Interviewer: An arginine stands out from a loop of our target, an acetyltransferase, near a helix bearing both greasy and positively charged side chains. The binder is a nanobody.

The target sequence is: MDWQYENGRIYSTDENGELMCEATFIRKENGEMDIDHTYVNPVLRGQGVAAQMMEVVAEYFRKEQLKTTATCSYANIWLKRHEKLYPDILSEDTSDQAVACKIDGKH

The starting nanobody is: EVQLVESGGGLVQPGGSLTLSCAASGFTISDYIMAWYRQAPGKKRELVAYIEPDGYIDYMKSVKGRFTISRDNAKNSVYLQMNSLRAEDTAVYYCAAISGEEGYDYWGQGTLVTVSS

Here is the predicted structure of the unmutated complex.
């Protein structure tokens, strides 16, 4: 598939310009990303396109040295499934200082 | 009408056990990733466990060895057996059916689990 990269979006279209698959992501206040949406055109269902798209997204984040969470449920599970292959792109939320600040609400 | 309905939540002492059930209606779960998420007050919703259509299972680190997810396609249901419960397991537990397509993910309303002395 031919992948297109835009601000907050990785996607592919067919030869007629019809959207075939898409992942969107937003930059959070801490500079990390959150994958908030995935889409696969029903005509591609059952062909492993969602997993292929997630590999493209993960390699992009690795190359850009970005870390991410996922509020998109499919992406959330995909990242967990592949956490041993892509530990470097997973958001780190175990920082002592970050956790302490969130609990007491002070910074 | 598509529904996922969780049940089995309640109050339990630390070290106790609960079985959560999730019954699906209006669709067939066999082709979905079925997952349990949980959300404690003031915290983000987090993935607890999932089971893929091919039977692949994984868990978040803190529940591995204590929780067991299972699916029964004939009953169109998913279960979460929770053993050795801790105060940190207190949350609303949500069942989800996930296909990776927008608008095809289904969520239940949640069942409350409280682990307290």
């Amino acid at each position: 598939m031919d992948w297109q990269y835009e601000n907050g979006r990785i996607y592919s279209t067919d030869e007629n310009g019809e959207l075939m698959c898409e992942a969107t992501f937003i930059r959070k206040e801490n500079g990390e990303m959150d994958i908030d949406h995935t889409y696969v055109n029903p005509v591609l269902r059952g062909q492993g396109v969602a997993a292929q798209m997630m590999e493209v997204v993960a390699e992009y984040f690795r190359k850009e040295q970005l870390k991410t969470t996922a509020t998109c449920s499919y992406a959330n599970i995909w990242l967990k499934r592949h956490e041993k292959l892509y530990p470097d792109i997973l958001s780190e939320d175990t920082s002592d200082q970050a956790v302490a600040c969130k609990i007491d609400g002070k910074h | 009408e598509v529904q996922l309905v969780e049940s089995g939540g309640g109050l339990v002492q630390p070290g106790g056990s609960l079985t959560l059930s999730c019954a699906a209606s209006g669709f067939t779960i066999s082709d979905y990733i079925m997952a349990w998420y949980r959300q404690a007050p003031g915290k983000k919703r987090e993935l607890v466990a999932y089971i893929e259509p091919d039977g692949y299972i994984d868990y978040m680190k803190s529940v591995k060895g204590r929780f067991t997810i299972s699916r029964d396609n004939a009953k169109n249901s998913v279960y979460l057996q929770m053993n050795s419960l801790r105060a940190e397991d207190t949350a609303v537990y949500y069942c989800a059916a996930i296909s990776g397509e927008e608008g095809y993910d289904y969520w239940g309303q949640g069942t409350l689990v409280t682990v307290s002395s």

How do they meet?

Designer: Every structure and binding outcome here is a computed prediction, not a measurement. Numbering runs sequentially along each chain, not by an antibody scheme. The target's loop arginine, Arg45, pairs with Glu101 in the binder's CDR3 loop. On the target helix, Ser73, Tyr74 and Ile77 meet binder isoleucines, while Lys80 and Arg81 face CDR2. This design is our baseline until a candidate beats it.

Interviewer: Is the Y56D/I98L variant a weaker or stronger partner for the target?

Designer: Much weaker, the prediction says. Binder position 56, in CDR2, loses its contact with target Arg81. In CDR3, Leu98 meets target Ser73 and Ile77, where isoleucine meets Ser73 and Tyr74, and the pose shifts. Either substitution could be responsible.

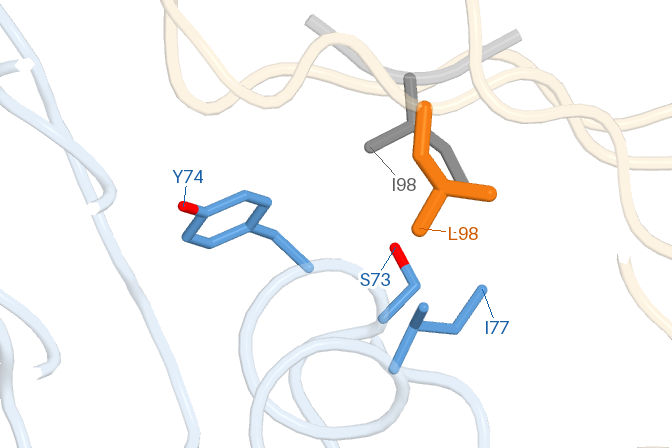
I98L is shown with target Ser73, Tyr74 and Ile77, the old side chain gray, the new one orange and target residues blue. Here and below, any dashes link polar atoms that lie close in one sampled model; the discussion ignores those that don't recur across predictions.

Interviewer: Does Y56K/G100A weaken or strengthen the association?

Designer: It is predicted to weaken it. Lysine gives up the tyrosine's contact with target Arg81, plausibly because a positive chain is a poor neighbor for arginine. In CDR3, Gly100 brushes target Thr38, Tyr39, Val40 and Tyr74, whereas alanine brushes only Tyr74. The effects cannot be separated.

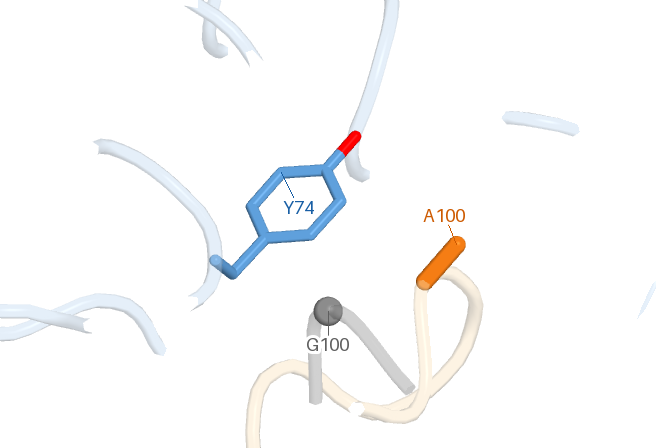
G100A appears beside target Tyr74, with the old binder laid onto the new pose.

Interviewer: Should G100Y go into the affinity-maturation round?

Designer: No; it is expected to undermine binding. The new ring rests against target Ala50 and Tyr74, and its backbone hydrogen-bonds to that of target Val40. However, binder Tyr37 and Tyr50 lose their packing against target Asn76 and Lys80, respectively. Accommodating the ring may cost more elsewhere than it earns locally.

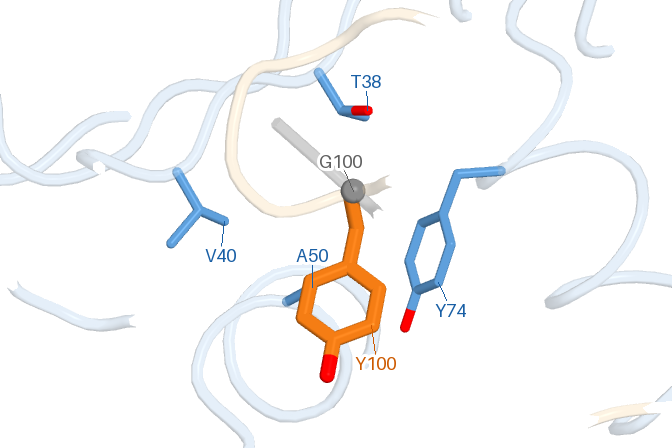
G100Y is shown among target Thr38, Val40, Ala50 and Tyr74.

Interviewer: Is I33W a weaker or stronger partner?

Designer: Weaker, as modelled. This CDR1 position touches target Tyr74 and Ile77 with either side chain, so tryptophan finds no new partner, while binder Tyr50 comes off target Lys80. Isoleucine probably fits the space better.

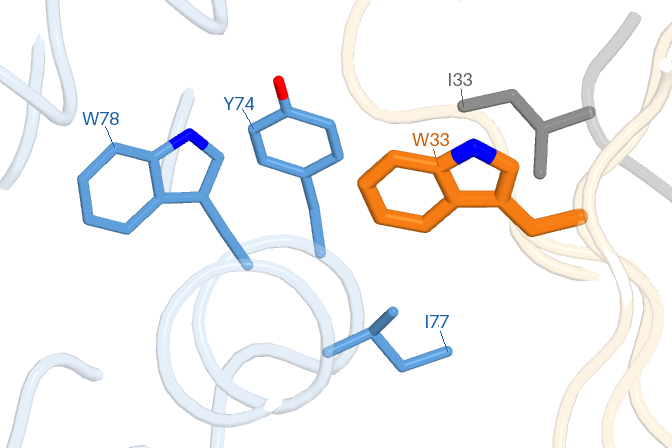
I33W is shown with target Tyr74, Ile77 and Trp78.

Interviewer: Does E52Q/D58E/I98W/S99D weaken or strengthen the association?

Designer: It weakens it greatly in the prediction, and no reliable pose emerges. In the baseline, binder Glu52 and Asp58 form salt bridges with target Arg81 and Lys80, binder Ile98 sits against the helix, and Ser99 has no steady partner. Without a pose, I cannot say which change does the damage.

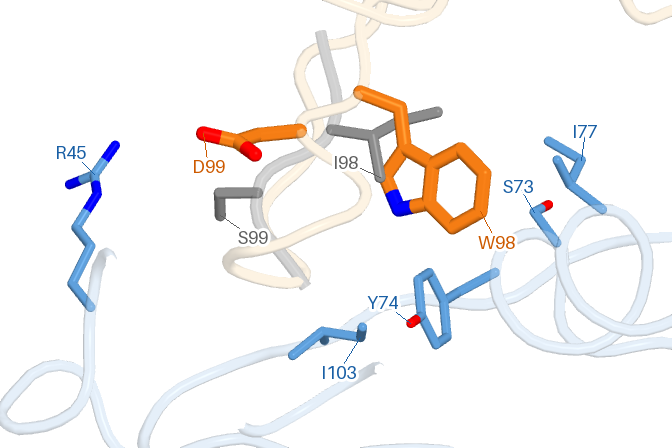
I98W/S99D is drawn with target Arg45, Ser73, Tyr74, Ile77 and Ile103.

Interviewer: Should E102I go into affinity maturation?

Designer: Optional; predicted binding is about the same, so the baseline stays. Glu102 in CDR3 lies against target His37, while isoleucine only grazes target Arg45. Neither seems to contribute much in this pose.

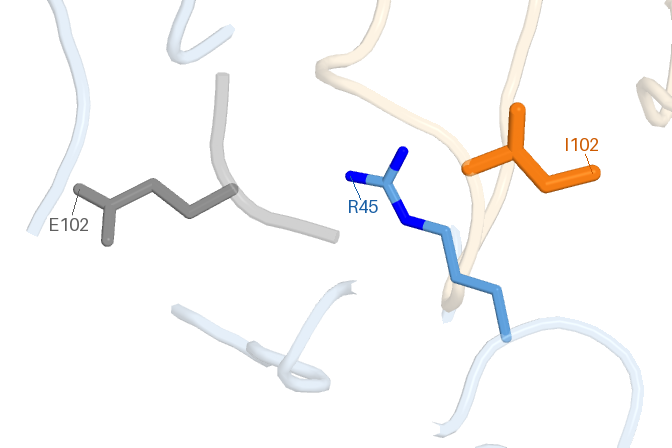
E102I appears near target Arg45, with the old binder laid onto the new pose.

Interviewer: Is E52D/Y56R a weaker or stronger partner?

Designer: Weaker, by the prediction. The shorter Asp52 keeps the binder's salt bridge to target Arg81, but Arg56 replaces a ring lying against that arginine with a nearby positive charge. Repulsion is a plausible cause, and some packing against target Asn76 and Lys80 also disappears.

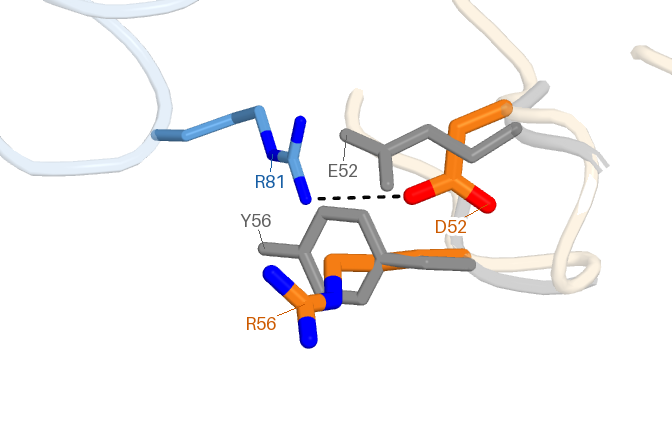
E52D/Y56R is shown around target Arg81.

Interviewer: Does I98G weaken or strengthen the association?

Designer: It sharply weakens the computed association, leaving the binder's placement uncertain. Glycine removes the side chain that covers target Ser73 and Tyr74, and it may also loosen CDR3. Since nothing else changes, binder Ile98 looks like an anchor.

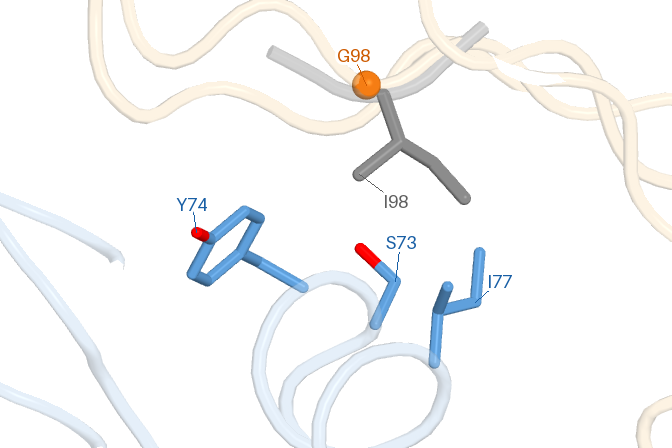
I98G is shown with target Ser73, Tyr74 and Ile77, the variant laid onto the earlier design's pose.

Interviewer: Should Y56R alone go into affinity maturation?

Designer: No; it lowers predicted binding. Again a positive charge sits close to target Arg81, and this time no other contact changes. An aromatic ring can lie against arginine's flat, charged end, which may be why the candidates carrying aspartate, lysine or arginine here all trail the tyrosine.

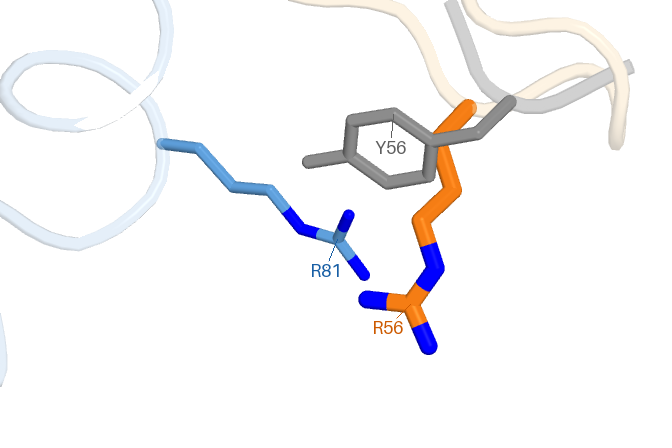
Y56R is shown beside target Arg81.

Interviewer: Is Y50K/D58F/I98Y/G100A a weaker or stronger partner?

Designer: Far weaker, as computed, with no trustworthy pose. It replaces binder Tyr50, which lies on target Ile77 and Lys80, removes the acid paired with Lys80, and enlarges both CDR3 residues near target Tyr74. Any of these could matter.

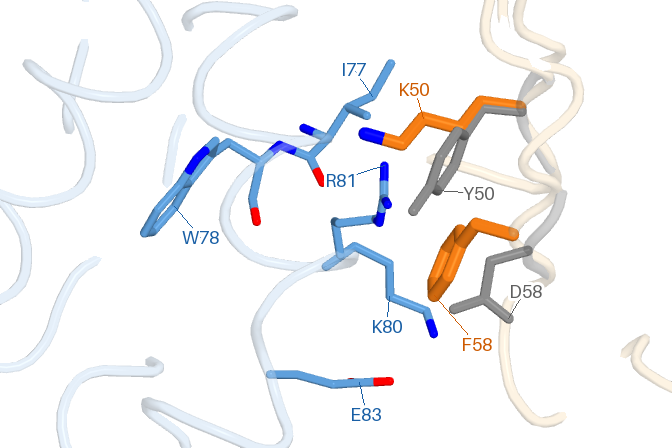
Y50K/D58F is shown with target Ile77, Trp78, Lys80, Arg81 and Glu83, the variant laid onto the earlier design's pose.

Interviewer: Does Y50A/Y56D/Y59W/G100W weaken or strengthen the association?

Designer: It weakens it greatly in the model. Binder Ala50 keeps only target Ile77, binder Asp56 pairs with target Arg81, and Trp59 leans on target Lys80 in place of a backbone hydrogen bond. Binder Trp100 reaches target Ala50 and Tyr74. But the pose moves, pulling binder Ile33 off Ile77 and switching binder Asp58 from Lys80 to Arg81. The new contacts apparently fail to repay the old ones.

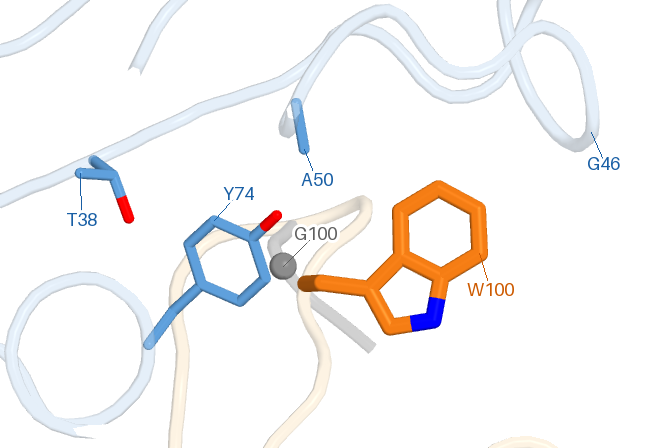
G100W is shown among target Thr38, Gly46, Ala50 and Tyr74.

Interviewer: Should E52W/S99D/G100A/G103S go into affinity maturation?

Designer: Yes; it boosts predicted binding and becomes the baseline. Binder Trp52 trades a salt bridge for packing across target Tyr74, Ile77, Trp78 and Arg81, and in the shifted pose binder Asp54 pairs with Arg81 instead. In CDR3, previously unengaged position 99 forms a salt bridge with target Arg45, Ala100 settles against target Tyr74, and Ser103 skims target His107. Binder Tyr37 loses target Asn76. No single substitution can claim the gain.

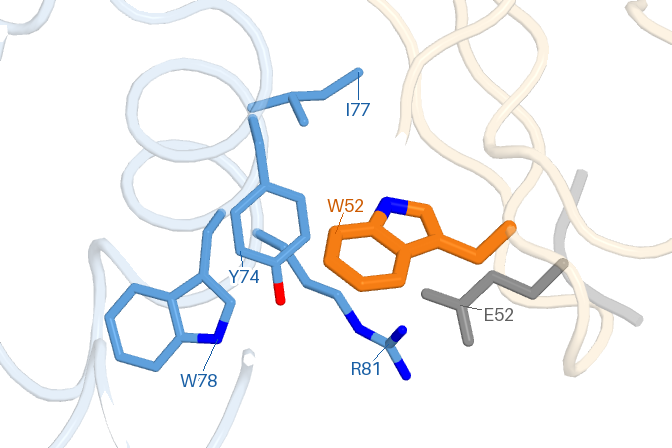
E52W is shown with target Tyr74, Ile77, Trp78 and Arg81.

Interviewer: Is A35F/D99I a weaker or stronger partner than that baseline?

Designer: Much weaker, the model suggests. Phe35 in CDR1 presses on target Ile77, which alanine hardly reaches, but binder Leu47 loses target Ile77 and Lys80, perhaps through crowding. Binder Ile99 still touches target Arg45 but cannot form the salt bridge. Both changes are suspects.

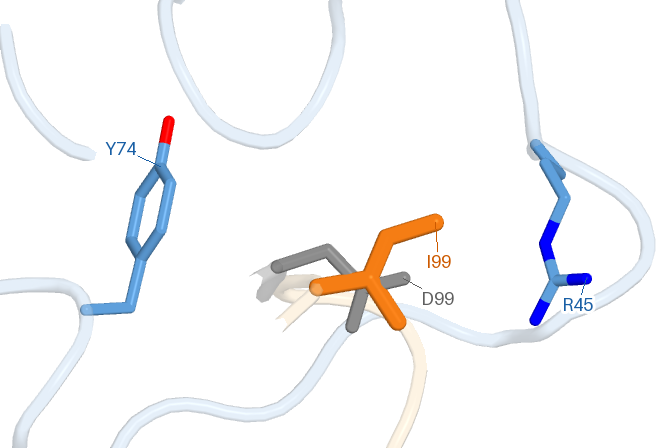
D99I is shown with target Arg45 and Tyr74.

Interviewer: Does E102L weaken or strengthen the association?

Designer: It strengthens the predicted association and is carried forward. In the baseline, binder Glu102 rests on target Tyr39; leucine instead nestles against target Val40, Pro42 and Arg45, whose hydrocarbon portions should suit it. Binder Glu101 gains a hydrogen bond to the target's Gly46 backbone, and binder Tyr37 regains its bond to target Asn76, though some packing on target Tyr74 goes. Since E102I is neutral in the starting design, greasiness alone seems insufficient: side-chain shape or the altered loop may matter.

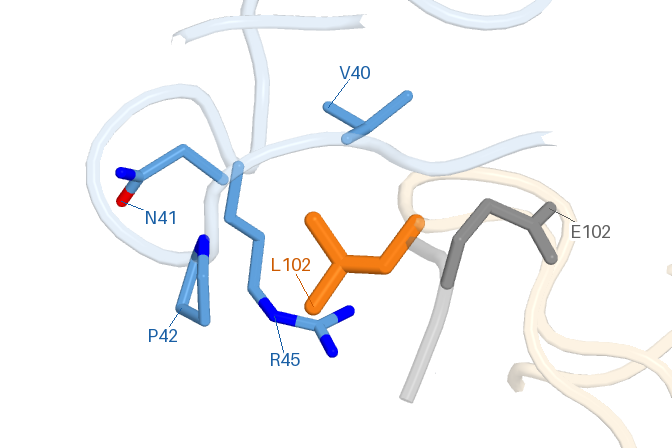
E102L appears with target Val40, Asn41, Pro42 and Arg45, the old binder laid onto the new pose.

Interviewer: Should D31N/W52D go into affinity maturation?

Designer: Yes; it is expected to improve binding, and both substitutions join the baseline. Binder Asp52 gives up tryptophan's broad packing and takes over the salt bridge to target Arg81 from binder Asp54, while binder Asp58 pairs with target Lys80. Position 31 in CDR1 has no steady contact before or after. Charge pairing is therefore the likelier explanation, although W52D is not isolated.

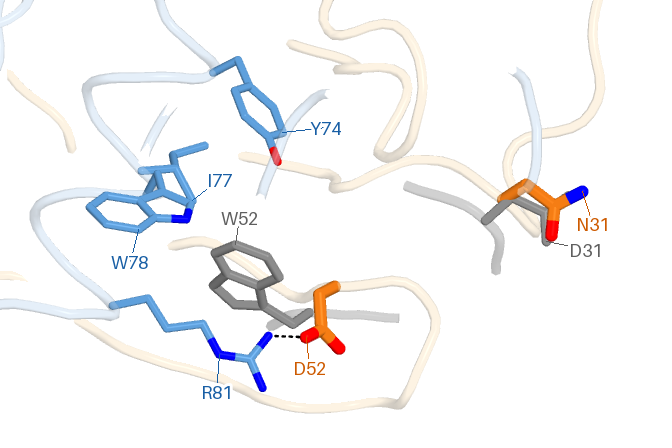
D31N/W52D is drawn with target Tyr74, Ile77, Trp78 and Arg81.

Interviewer: Is Y50F/A100V/S103K/Y104H a weaker or stronger partner?

Designer: Far weaker, in the prediction. By now binder Ser103 hydrogen-bonds to the side chain and backbone of target Thr38 and touches target Tyr74. Lysine abandons these and brings a positive charge beside target Arg45. The pose shifts, and binder Asp58 and Asp99 lose their salt bridges. Binder Phe50 extends from target Ile77 to Lys80 and Arg81, while binder positions 100 and 104 remain marginal. I suspect the lysine, but cannot single it out.

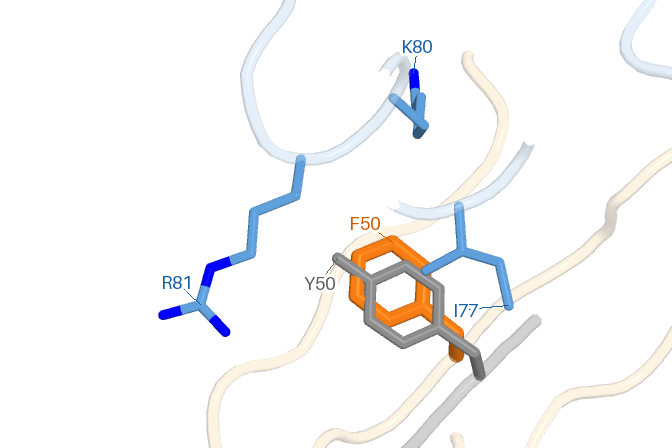
Y50F is shown with target Ile77, Lys80 and Arg81.

Interviewer: Does Y50I/A100Y weaken or strengthen the association?

Designer: It weakens it, as modelled. Binder Ile50 retains target Ile77, and Tyr100, like alanine, makes only glancing contacts. Binder Ile33 loses target Tyr74, but otherwise the contacts explain little.

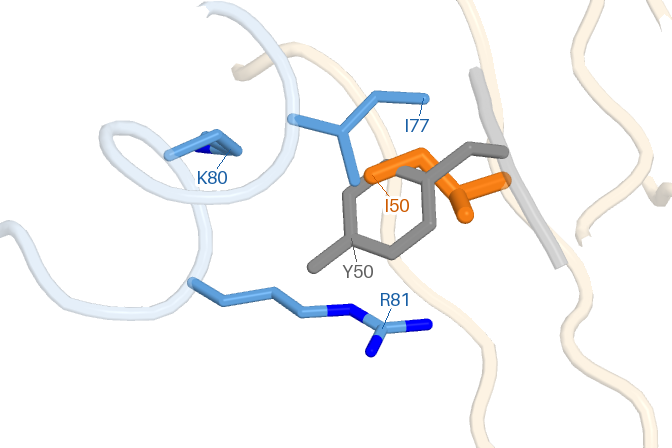
Y50I is shown with target Ile77, Lys80 and Arg81.

Interviewer: Should D99M go into affinity maturation?

Designer: No; it severely undermines predicted binding. Methionine only brushes target Arg45, where aspartate forms a salt bridge. The pose changes, and binder Leu102 leaves target Val40, Pro42 and Arg45. The bridge may hold CDR3 where the leucine can fit.

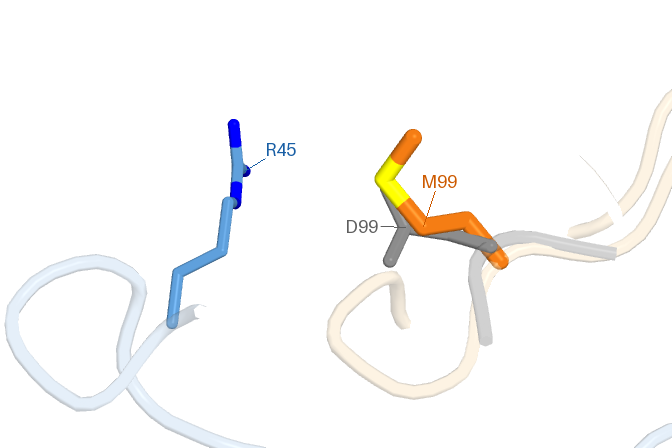
D99M is shown beside target Arg45.

Interviewer: Is D99N a weaker or stronger partner?

Designer: Much weaker, by the prediction. Asparagine is close to aspartate in size but uncharged, and it makes no steady target contact. Again the pose shifts and binder Leu102 loses its patch. Together with the methionine and isoleucine candidates, this points to the negative charge as what position 99 needs.

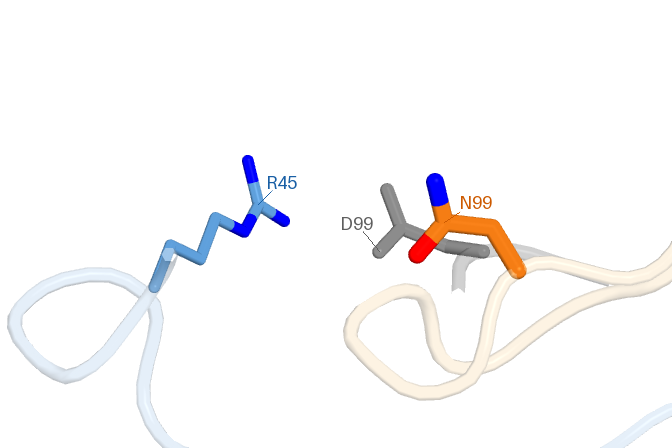
D99N is shown beside target Arg45.

Interviewer: Which design comes out best overall?

Designer: The one carrying D31N/E52D/S99D/G100A/E102L/G103S relative to the start. It is predicted to bind far better than the starting nanobody, with a confidently modelled interface.

Its sequence is: EVQLVESGGGLVQPGGSLTLSCAASGFTISNYIMAWYRQAPGKKRELVAYIDPDGYIDYMKSVKGRFTISRDNAKNSVYLQMNSLRAEDTAVYYCAAIDAELSYDYWGQGTLVTVSS

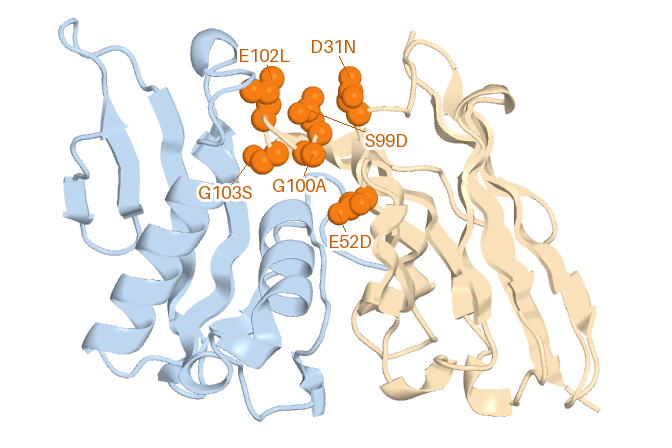
The whole final complex is shown with the target pale blue, the binder pale orange and side chains that differ from the start as orange spheres.

Interviewer: So what does this target want from a binder?

Designer: The predictions favor acids facing its positive residues: binder Asp99 at target Arg45, Asp52 at target Arg81 and Asp58 at target Lys80, with the clearest evidence for Asp99. They also favor medium-sized hydrophobic side chains: binder Ile98 on target Ser73 and Tyr74, Ile33 on target Tyr74 and Ile77, and Leu102 on target Val40, Pro42 and Arg45. Binder Tyr56 supplies a ring against target Arg81, Tyr50 and Leu47 cover target Ile77, and small, polar Ser103 bonds to target Thr38.

Other modelled contacts go untested, including binder Tyr37 with target Asn76, binder Asp105 with target Ser73, and the binder's own framework Arg45 with target Asp104.

On the binder, the predictions argue against neutralizing position 99, stripping the side chain from 98, placing positive charges beside the target's arginines, and putting large rings at 33 or 100. Extra contact is worth having only when the rest of the interface can accommodate it.